# Reshaping a minibinder for a GbsR/MarR regulator

The target is a GbsR/MarR family transcriptional regulator from Longimicrobium sp., possibly just one domain of it. Its site is mostly helical, with hydrophobic side chains interspersed among charged ones.

Target sequence: MMIATAEHGPGLHPADEEFVERVGRFFEGDGAPRTSGRMMGLLLLEPRELSIDEMAERLKVSRASVSTNARQLEGFKVVERVSHIGDRRDFYRIAADLERTLVRHRMERLAKVEELLDAGTATPAARDERVRGRLQGLARIHGCAANALRACCGGGER

Starting binder, 66 residues in three helices: MFGFFRPMDFLLLFFIKQRAKKNGGNPKNLKALIKYYKEELNFFKTDNSDEMLKMLDDFEKEIDKQ

Predicted starting complex, target first:
């Protein structure tokens, strides 16, 4: 009986492993796949693209799990699939514009929430001052955050 | 789809910190972002909220030292 090894090759430094698991926990704690988070953490620390096999080996997870999560991350444009001539494997790396993607997504979410809050102020329930005050307070916080994010990171270029 | 980006707030905060270091970010704007994140974390609690709040407190202390 051949002993199948599920162990990765040479391990990450302990601090690198801690970072990978921390990103995984943030994904899991917010209801996203832990493996997606661990893959993001791994790719953020890796100077080159990695194949499905390499990620599976490093993270000690199945190839199927990596493949599924890689497709999801690619769909959100936070990683990029890379092909090499003469190599049939798919490789993945952090998207070149990850920061811009994250800023844009947060700005879009702020705008969507502000739209919902506006709709809330138009409901009959908002005739109650406590309800209106709550909605207006949340809108003010979102507006201030949008202005601050735009000033700090410039989601849109001039 | 949008929920998939929420766990990346950890990374977005990292990028905000990086830009603040490089560009000497306006402390008032940085504190406004911190305030927004703290309000969102307290309103929409997840298993991550306490850890994120600690990270935000640490970031605010860094800003105050500048």
């Amino acid at each position: 009986m051949m002993i199948a090894t599920a162990e990765h090759g040479p391990g990450l430094h302990p601090a690198d492993e801690e970072f990978v698991e921390r990103v995984g926990r943030f994904f899991e704690g917010d209801g996203a796949p832990r493996t997606s988070g661990r893959m993001m953490g791994l790719l953020l620390l890796e100077p080159r693209e990695l194949s499905i096999d390499e990620m599976a080996e490093r993270l000690k997870v199945s190839r199927a799990s990596v493949s599924t999560n890689a497709r999801q991350l690619e769909g959100f444009k936070v990683v990029e699939r890379v092909s090499h001539i003469g190599d049939r494997r798919d490789f993945y790396r952090i998207a070149a514009d990850l920061e811009r993607t994250l800023v844009r997504h947060r700005m879009e979410r702020l705008a969507k929430v502000e739209e919902l809050l506006d709709a809330g102020t138009a409901t009959p329930a908002a005739r109650d001052e406590r309800v209106r005050g709550r909605l207006q307070g949340l809108a003010r916080i979102h507006g201030c955050a949008a202005n601050a994010l735009r000033a700090c990171c410039g989601g849109g270029e001039r | 789809m949008f929920g998939f980006f929420r766990p990346m707030d950890f990374l977005l905060l990292f990028f905000i910190k990086q830009r603040a270091k490089k560009n000497g970010g306006n402390p008032k704007n940085l504190k406004a972002l911190i305030k927004y994140y703290k309000e969102e974390l307290n309103f929409f609690k997840t298993d991550n909220s306490d850890e994120m709040l600690k990270m935000l407190d640490d970031f605010e202390k860094e800003i105050d030292k500048q």

All structures and binding outcomes here are predictions from modelled interfaces, not measurements. Each step mutates the working design, the best binder so far, and is compared with it. Mutated positions belong to the binder, and the residues they touch belong to the target.

## F to V at position 15, G to A at 25

F15 in helix 1 rests against L98, E99 and L102, while loop residue G25 has no lasting contact. What does trimming the ring do?

Predicted binding is stronger, and both mutations are kept. V15 retains L98 and E99, and A25 stays off the interface. The binder shifts and its D9 pairs with target R109, so a smaller side chain may allow better seating.

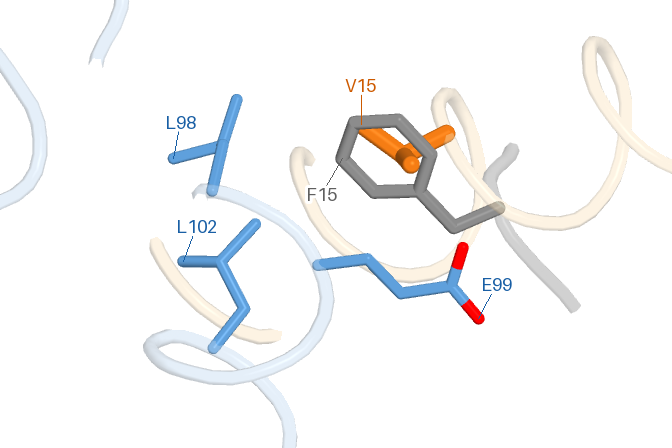
F to V at position 15 beside L98, E99 and L102, with the old side chain gray, the new orange and the target blue. Each close-up shows one of several predicted models, with close polar atoms joined by dashes; the text follows the consensus of the predictions, so the two can differ.

## M to I at position 8, Y to E at 37

M8 in helix 1 reaches F76, V78 and L102, and Y37 in helix 2 lies against R106. Can branching and charge substitute?

The pair is predicted to destabilize the complex severely. E37 forms a salt bridge with R106, but I8 keeps only L102. Methionine's reach may matter more than an added charge pair.

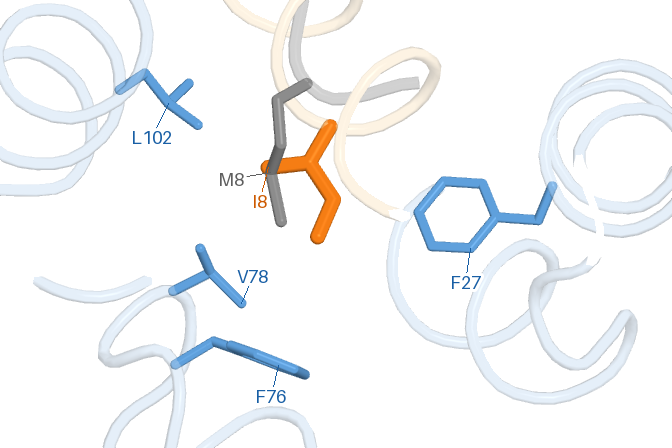
M to I at position 8, with F27, F76, V78 and L102.

## F to L at position 4, E to Y at 39

Loop residue F4 touches F27, A32, P33 and F76, and E39 in helix 2 touches I141. What happens when one ring goes and another arrives?

Predicted binding is weaker. Y39 adds L138, while L4 trades A32 and P33 for Q72. The binder's D9 also loses its bridge to R109, a possible cost.

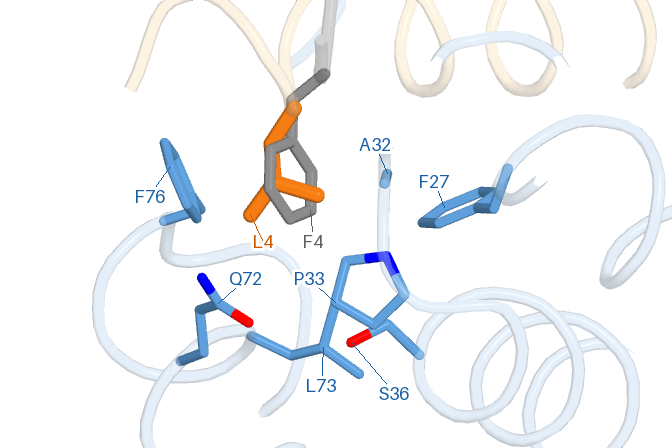
F to L at position 4, near F27, A32, P33, Q72 and F76.

## F to I at position 4, F to V at 14

F4 has the same partners, and F14 in helix 1 meets F19 and L44. Will smaller hydrophobic residues do?

This variant is predicted to bind far more weakly. I4 holds only F76 and V14 just grazes its partners, suggesting that both are too short.

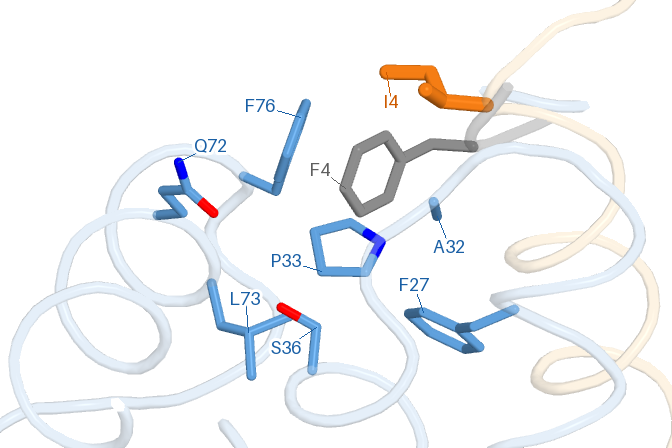
F to I at position 4, near F27, A32, P33 and F76.

## P to Y at position 7, E to S at 40

P7 starts helix 1 against F27 and D30, while E40 in helix 2 forms salt bridges with R106 and R109. How does the complex respond?

The mutations are predicted to diminish binding sharply. Y7 exchanges D30 for M40, and S40 makes no lasting contact. Losing both bridges probably hurts, though tyrosine's bulk may contribute.

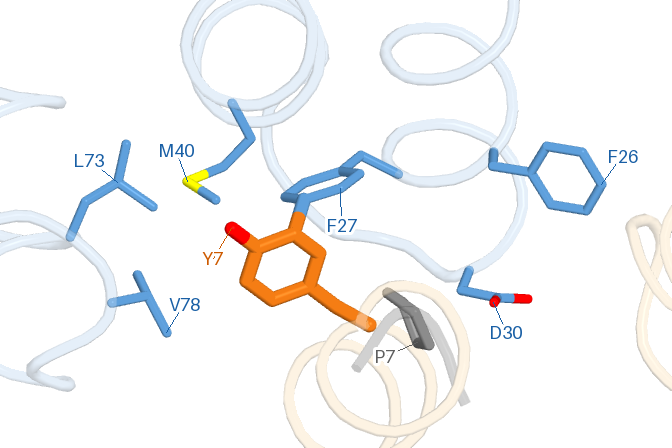
P to Y at position 7, with F27, D30 and M40.

## F to A at position 10, L to R at 12, F to Y at 44

In helix 1, F10 covers V23 and F26, and L12 meets L102, V103 and R106. Loop residue F44 touches H142. Can these contacts change together?

Predicted binding is far weaker, and the binder cannot be placed reliably. Plausibly, alanine removes packing while arginine brings positive charge near hydrophobic residues and R106.

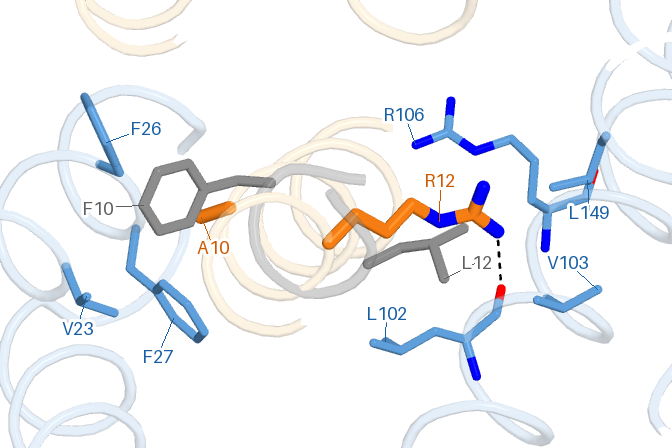
L to R at position 12 and F to A at 10, with V23, F26, L102, V103 and R106.

## F to N at position 5, P to S at 7, F to M at 10

Loop residue F5 leans on R109, P7 on F27 and D30, and F10 on V23 and F26. What follows from replacing all three rings?

The trio is predicted to boost binding and joins the working design. N5 still touches R109, and M10 lies against F26 and F27. S7 hydrogen-bonds to D30 through both side chain and backbone, which proline cannot do. That may explain the gain, although no mutation is isolated.

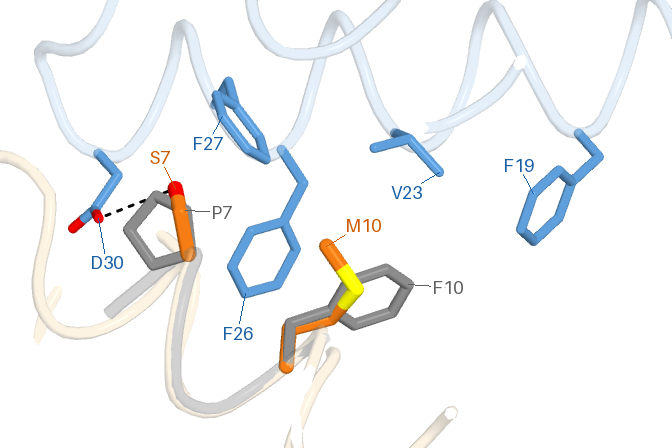
P to S at position 7 and F to M at 10, with V23, F26, F27 and D30.

## F to M at position 14, R to K at 19

F14 contacts F19 and L44, and R19, further along helix 1, forms a salt bridge with E99. Do chemically similar replacements matter?

They are predicted to be harmless but no improvement, so the working design stands. M14 keeps F19 and K19 keeps the bridge, apparently preserving what is needed.

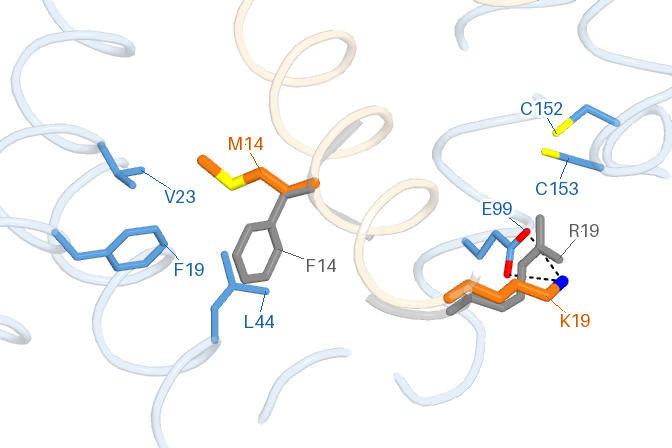
R to K at position 19 and F to M at 14, with F19, L44 and E99.

## L to F at position 11, R to K at 19, F to I at 44

L11 in helix 1 sits against F27 and L102, R19 pairs with E99, and F44 now touches V113, L138 and H142. How does redistributing bulk fare?

It is predicted to be very harmful. F11 adds V23, M40 and L44, but the binder's F14 loses its partners and I44 loses steady contact. Lysine was tolerated before, so crowding at 11 or lost packing at 44 seems likelier.

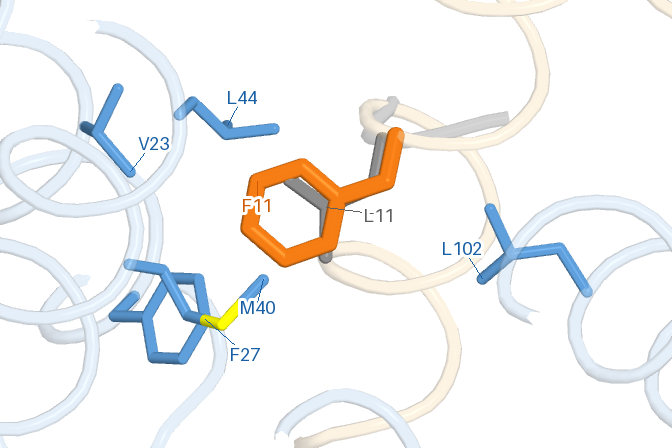
L to F at position 11, among V23, F27, M40, L44 and L102.

## L to W at position 12, F to L at 43, D to R at 47

L12 meets L102, V103 and R106, F43 in helix 2 meets L138 and I141, and loop residue D47 brushes G29. Does the site accommodate these swaps?

Predicted binding becomes much weaker. W12 trades V103 for L149, L43 loses I141, and R47 rests on G29. Tryptophan may be oversized here, but the contacts do not settle the cause.

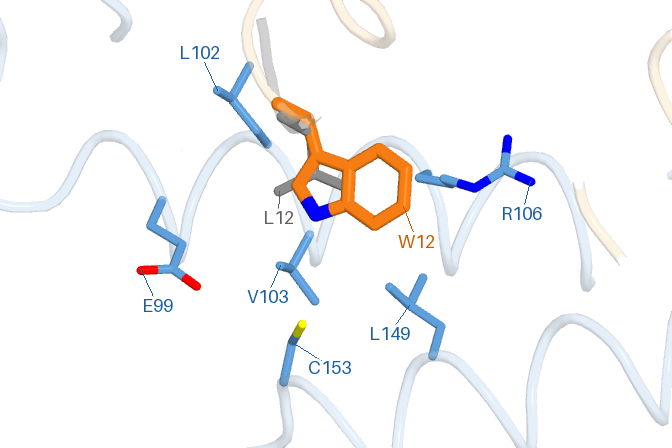
L to W at position 12, near L102, V103, R106 and L149.

## E to W at position 40, N to W at 48, E to F at 51

E40 pairs with R106. In helix 3, N48 hydrogen-bonds to the F26 backbone and E51 pairs with R22. Can aromatics replace polar contacts?

The result is predicted to destabilize the complex greatly. W48 and F51 lie against F26, and W40 skims H142. All three polar links vanish, and packing apparently cannot compensate.

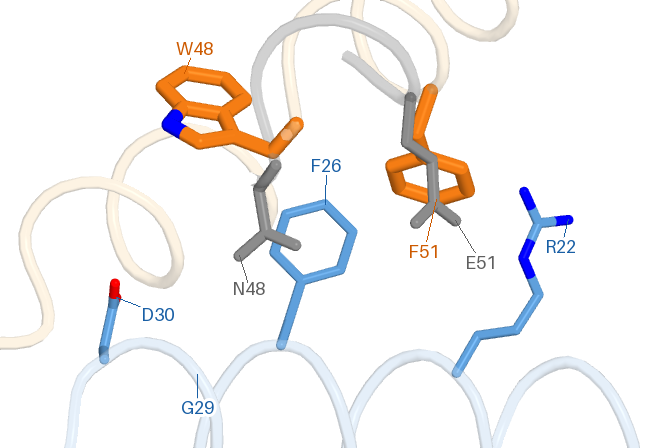
N to W at position 48 and E to F at 51, with R22 and F26.

## R to W at position 6, N to D at 29, D to P at 47

Loop residue R6 touches F26 and bonds through its backbone to D30, close to R106 and R109. N29 in helix 2 hydrogen-bonds to the A151 backbone, and D47 brushes G29. What does altering these charges do?

This variant is predicted to bind more tightly and becomes the working design. W6 preserves the F26 and D30 contacts, D29 rests on A151 and C152, and P47 still brushes G29. Relief of repulsion between arginines is a plausible reason, though the three mutations share the result.

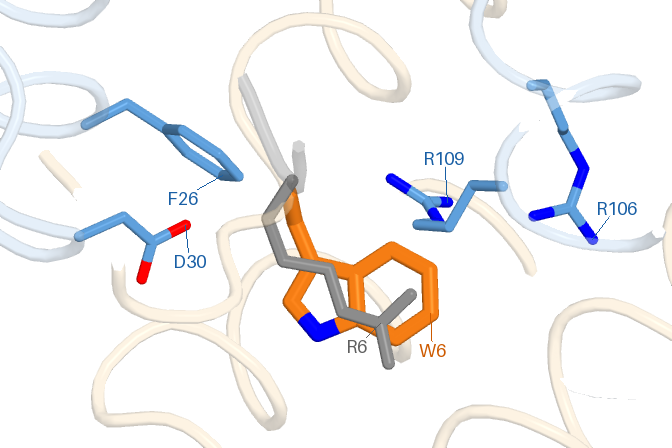
R to W at position 6, with F26, D30, R106 and R109.

## M to W at position 1, A to W at 32, L to R at 33

M1 has no lasting partner. In helix 2, A32 grazes A148 and L33 contacts L149. Is there room for larger residues?

Predicted binding is much weaker, with no trustworthy placement. Crowding at 32 or charge against L149 could be responsible.

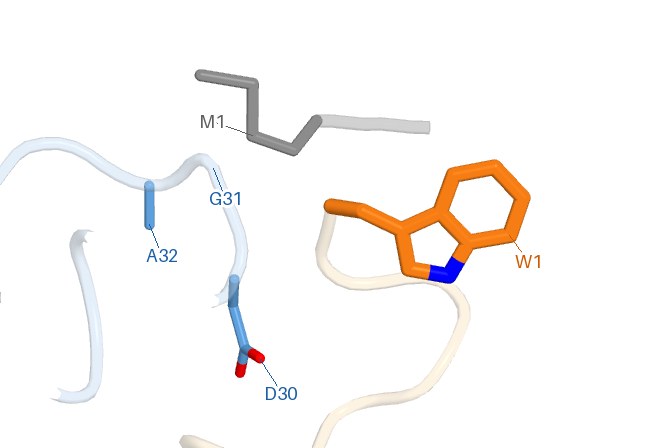
M to W at position 1, near D30, G31 and A32.

## F to N at position 14, R to Y at 19, E to K at 40

F14 contacts F19 and L44, R19 pairs with E99, and E40 with R106 and R109. What if each changes character?

The set is predicted to be severely harmful, and the binder's position is uncertain. Lysine would probably repel the target's arginines, while asparagine sacrifices hydrophobic packing and tyrosine a salt bridge.

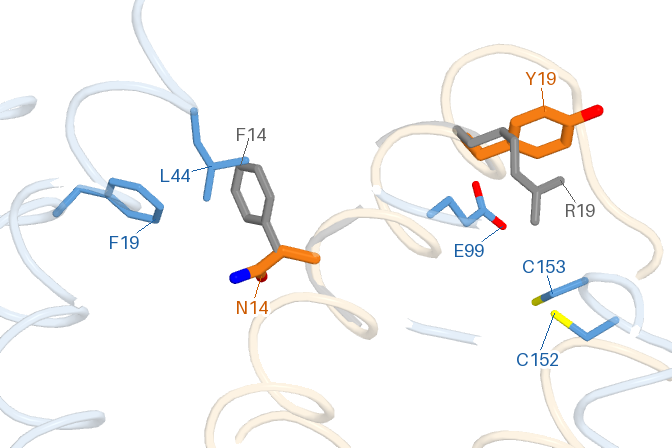
R to Y at position 19 and F to N at 14, laid onto the earlier design's pose, with F19, L44 and E99.

## S to H at position 7, E to Y at 51, M to Q at 52

S7 touches F27, while E51 and M52 in helix 3 rest on F26. How does this patch take new partners?

The mutations are predicted to diminish binding greatly. H7 hydrogen-bonds to D30, but binder positions 6, 51 and 52 all lose F26. Uncovering that ring probably outweighs the bond.

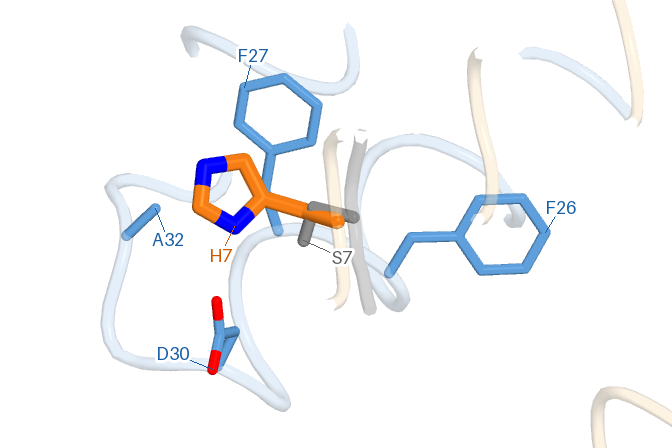
S to H at position 7, with F26, F27, D30 and A32.

## R to H at position 19, Y to K at 36, E to Q at 40

R19 pairs with E99, Y36 in helix 2 covers C144 and A145, and E40 pairs with R106 and R109. Can other polar residues serve?

Predicted binding is far weaker. K36 keeps its neighbors and adds A148, but H19 hardly reaches E99 and Q40 offers only a hydrogen bond to R106. The missing salt bridges are a likely cause.

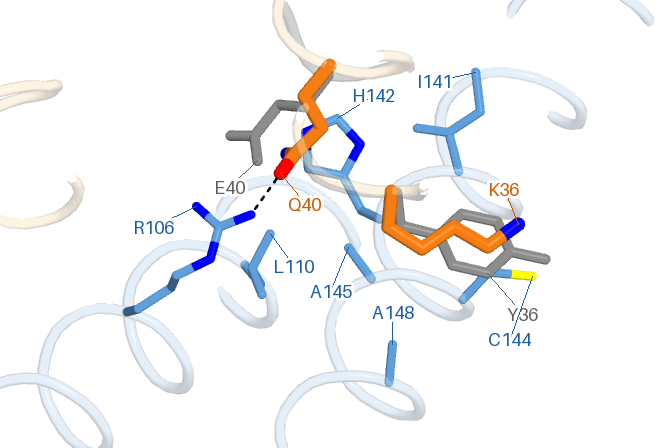
Y to K at position 36 and E to Q at 40, with R106, C144, A145 and A148.

## What this target wants

The best design carries V15, A25, N5, S7, M10, W6, D29 and P47. It is predicted to bind far more tightly than the start, with a confidently modelled interface.

Final sequence: MFGFNWSMDMLLLFVIKQRAKKNGANPKDLKALIKYYKEELNFFKTPNSDEMLKMLDDFEKEIDKQ

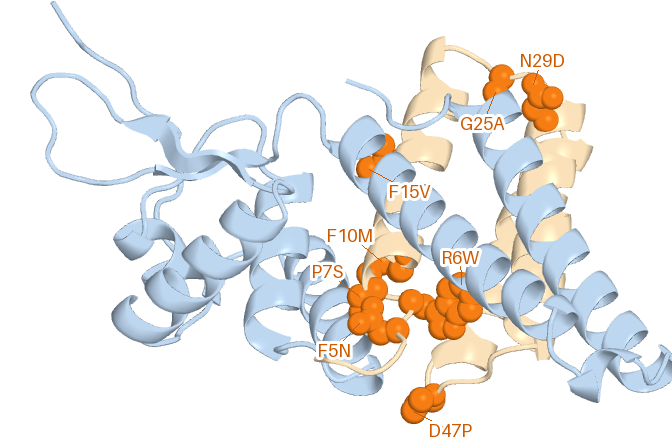
The final complex, with the target pale blue, the binder pale orange and side chains that differ from the start as orange spheres.

Because mutations came in groups, preferences at single positions are inferences. The predictions favor a hydrophobic face on binder helix 1: long, flexible methionines at 8 and 10, leucines at 11 and 12, phenylalanine or methionine at 14, and a compact valine at 15. They also favor keeping the binder's F4, L33, Y36, F43 and F44, and covering target F26 with binder W6, M10, N48, E51 and M52.

Around that core, they favor acids at binder positions 9 and 40 facing target R106 and R109, arginine or lysine at 19 facing E99, and a small serine at 7. They disfavor positive charge near those target arginines, large rings at 7, 11 or 12, and giving up the acid at 40, since every variant lacking it has far weaker predicted binding.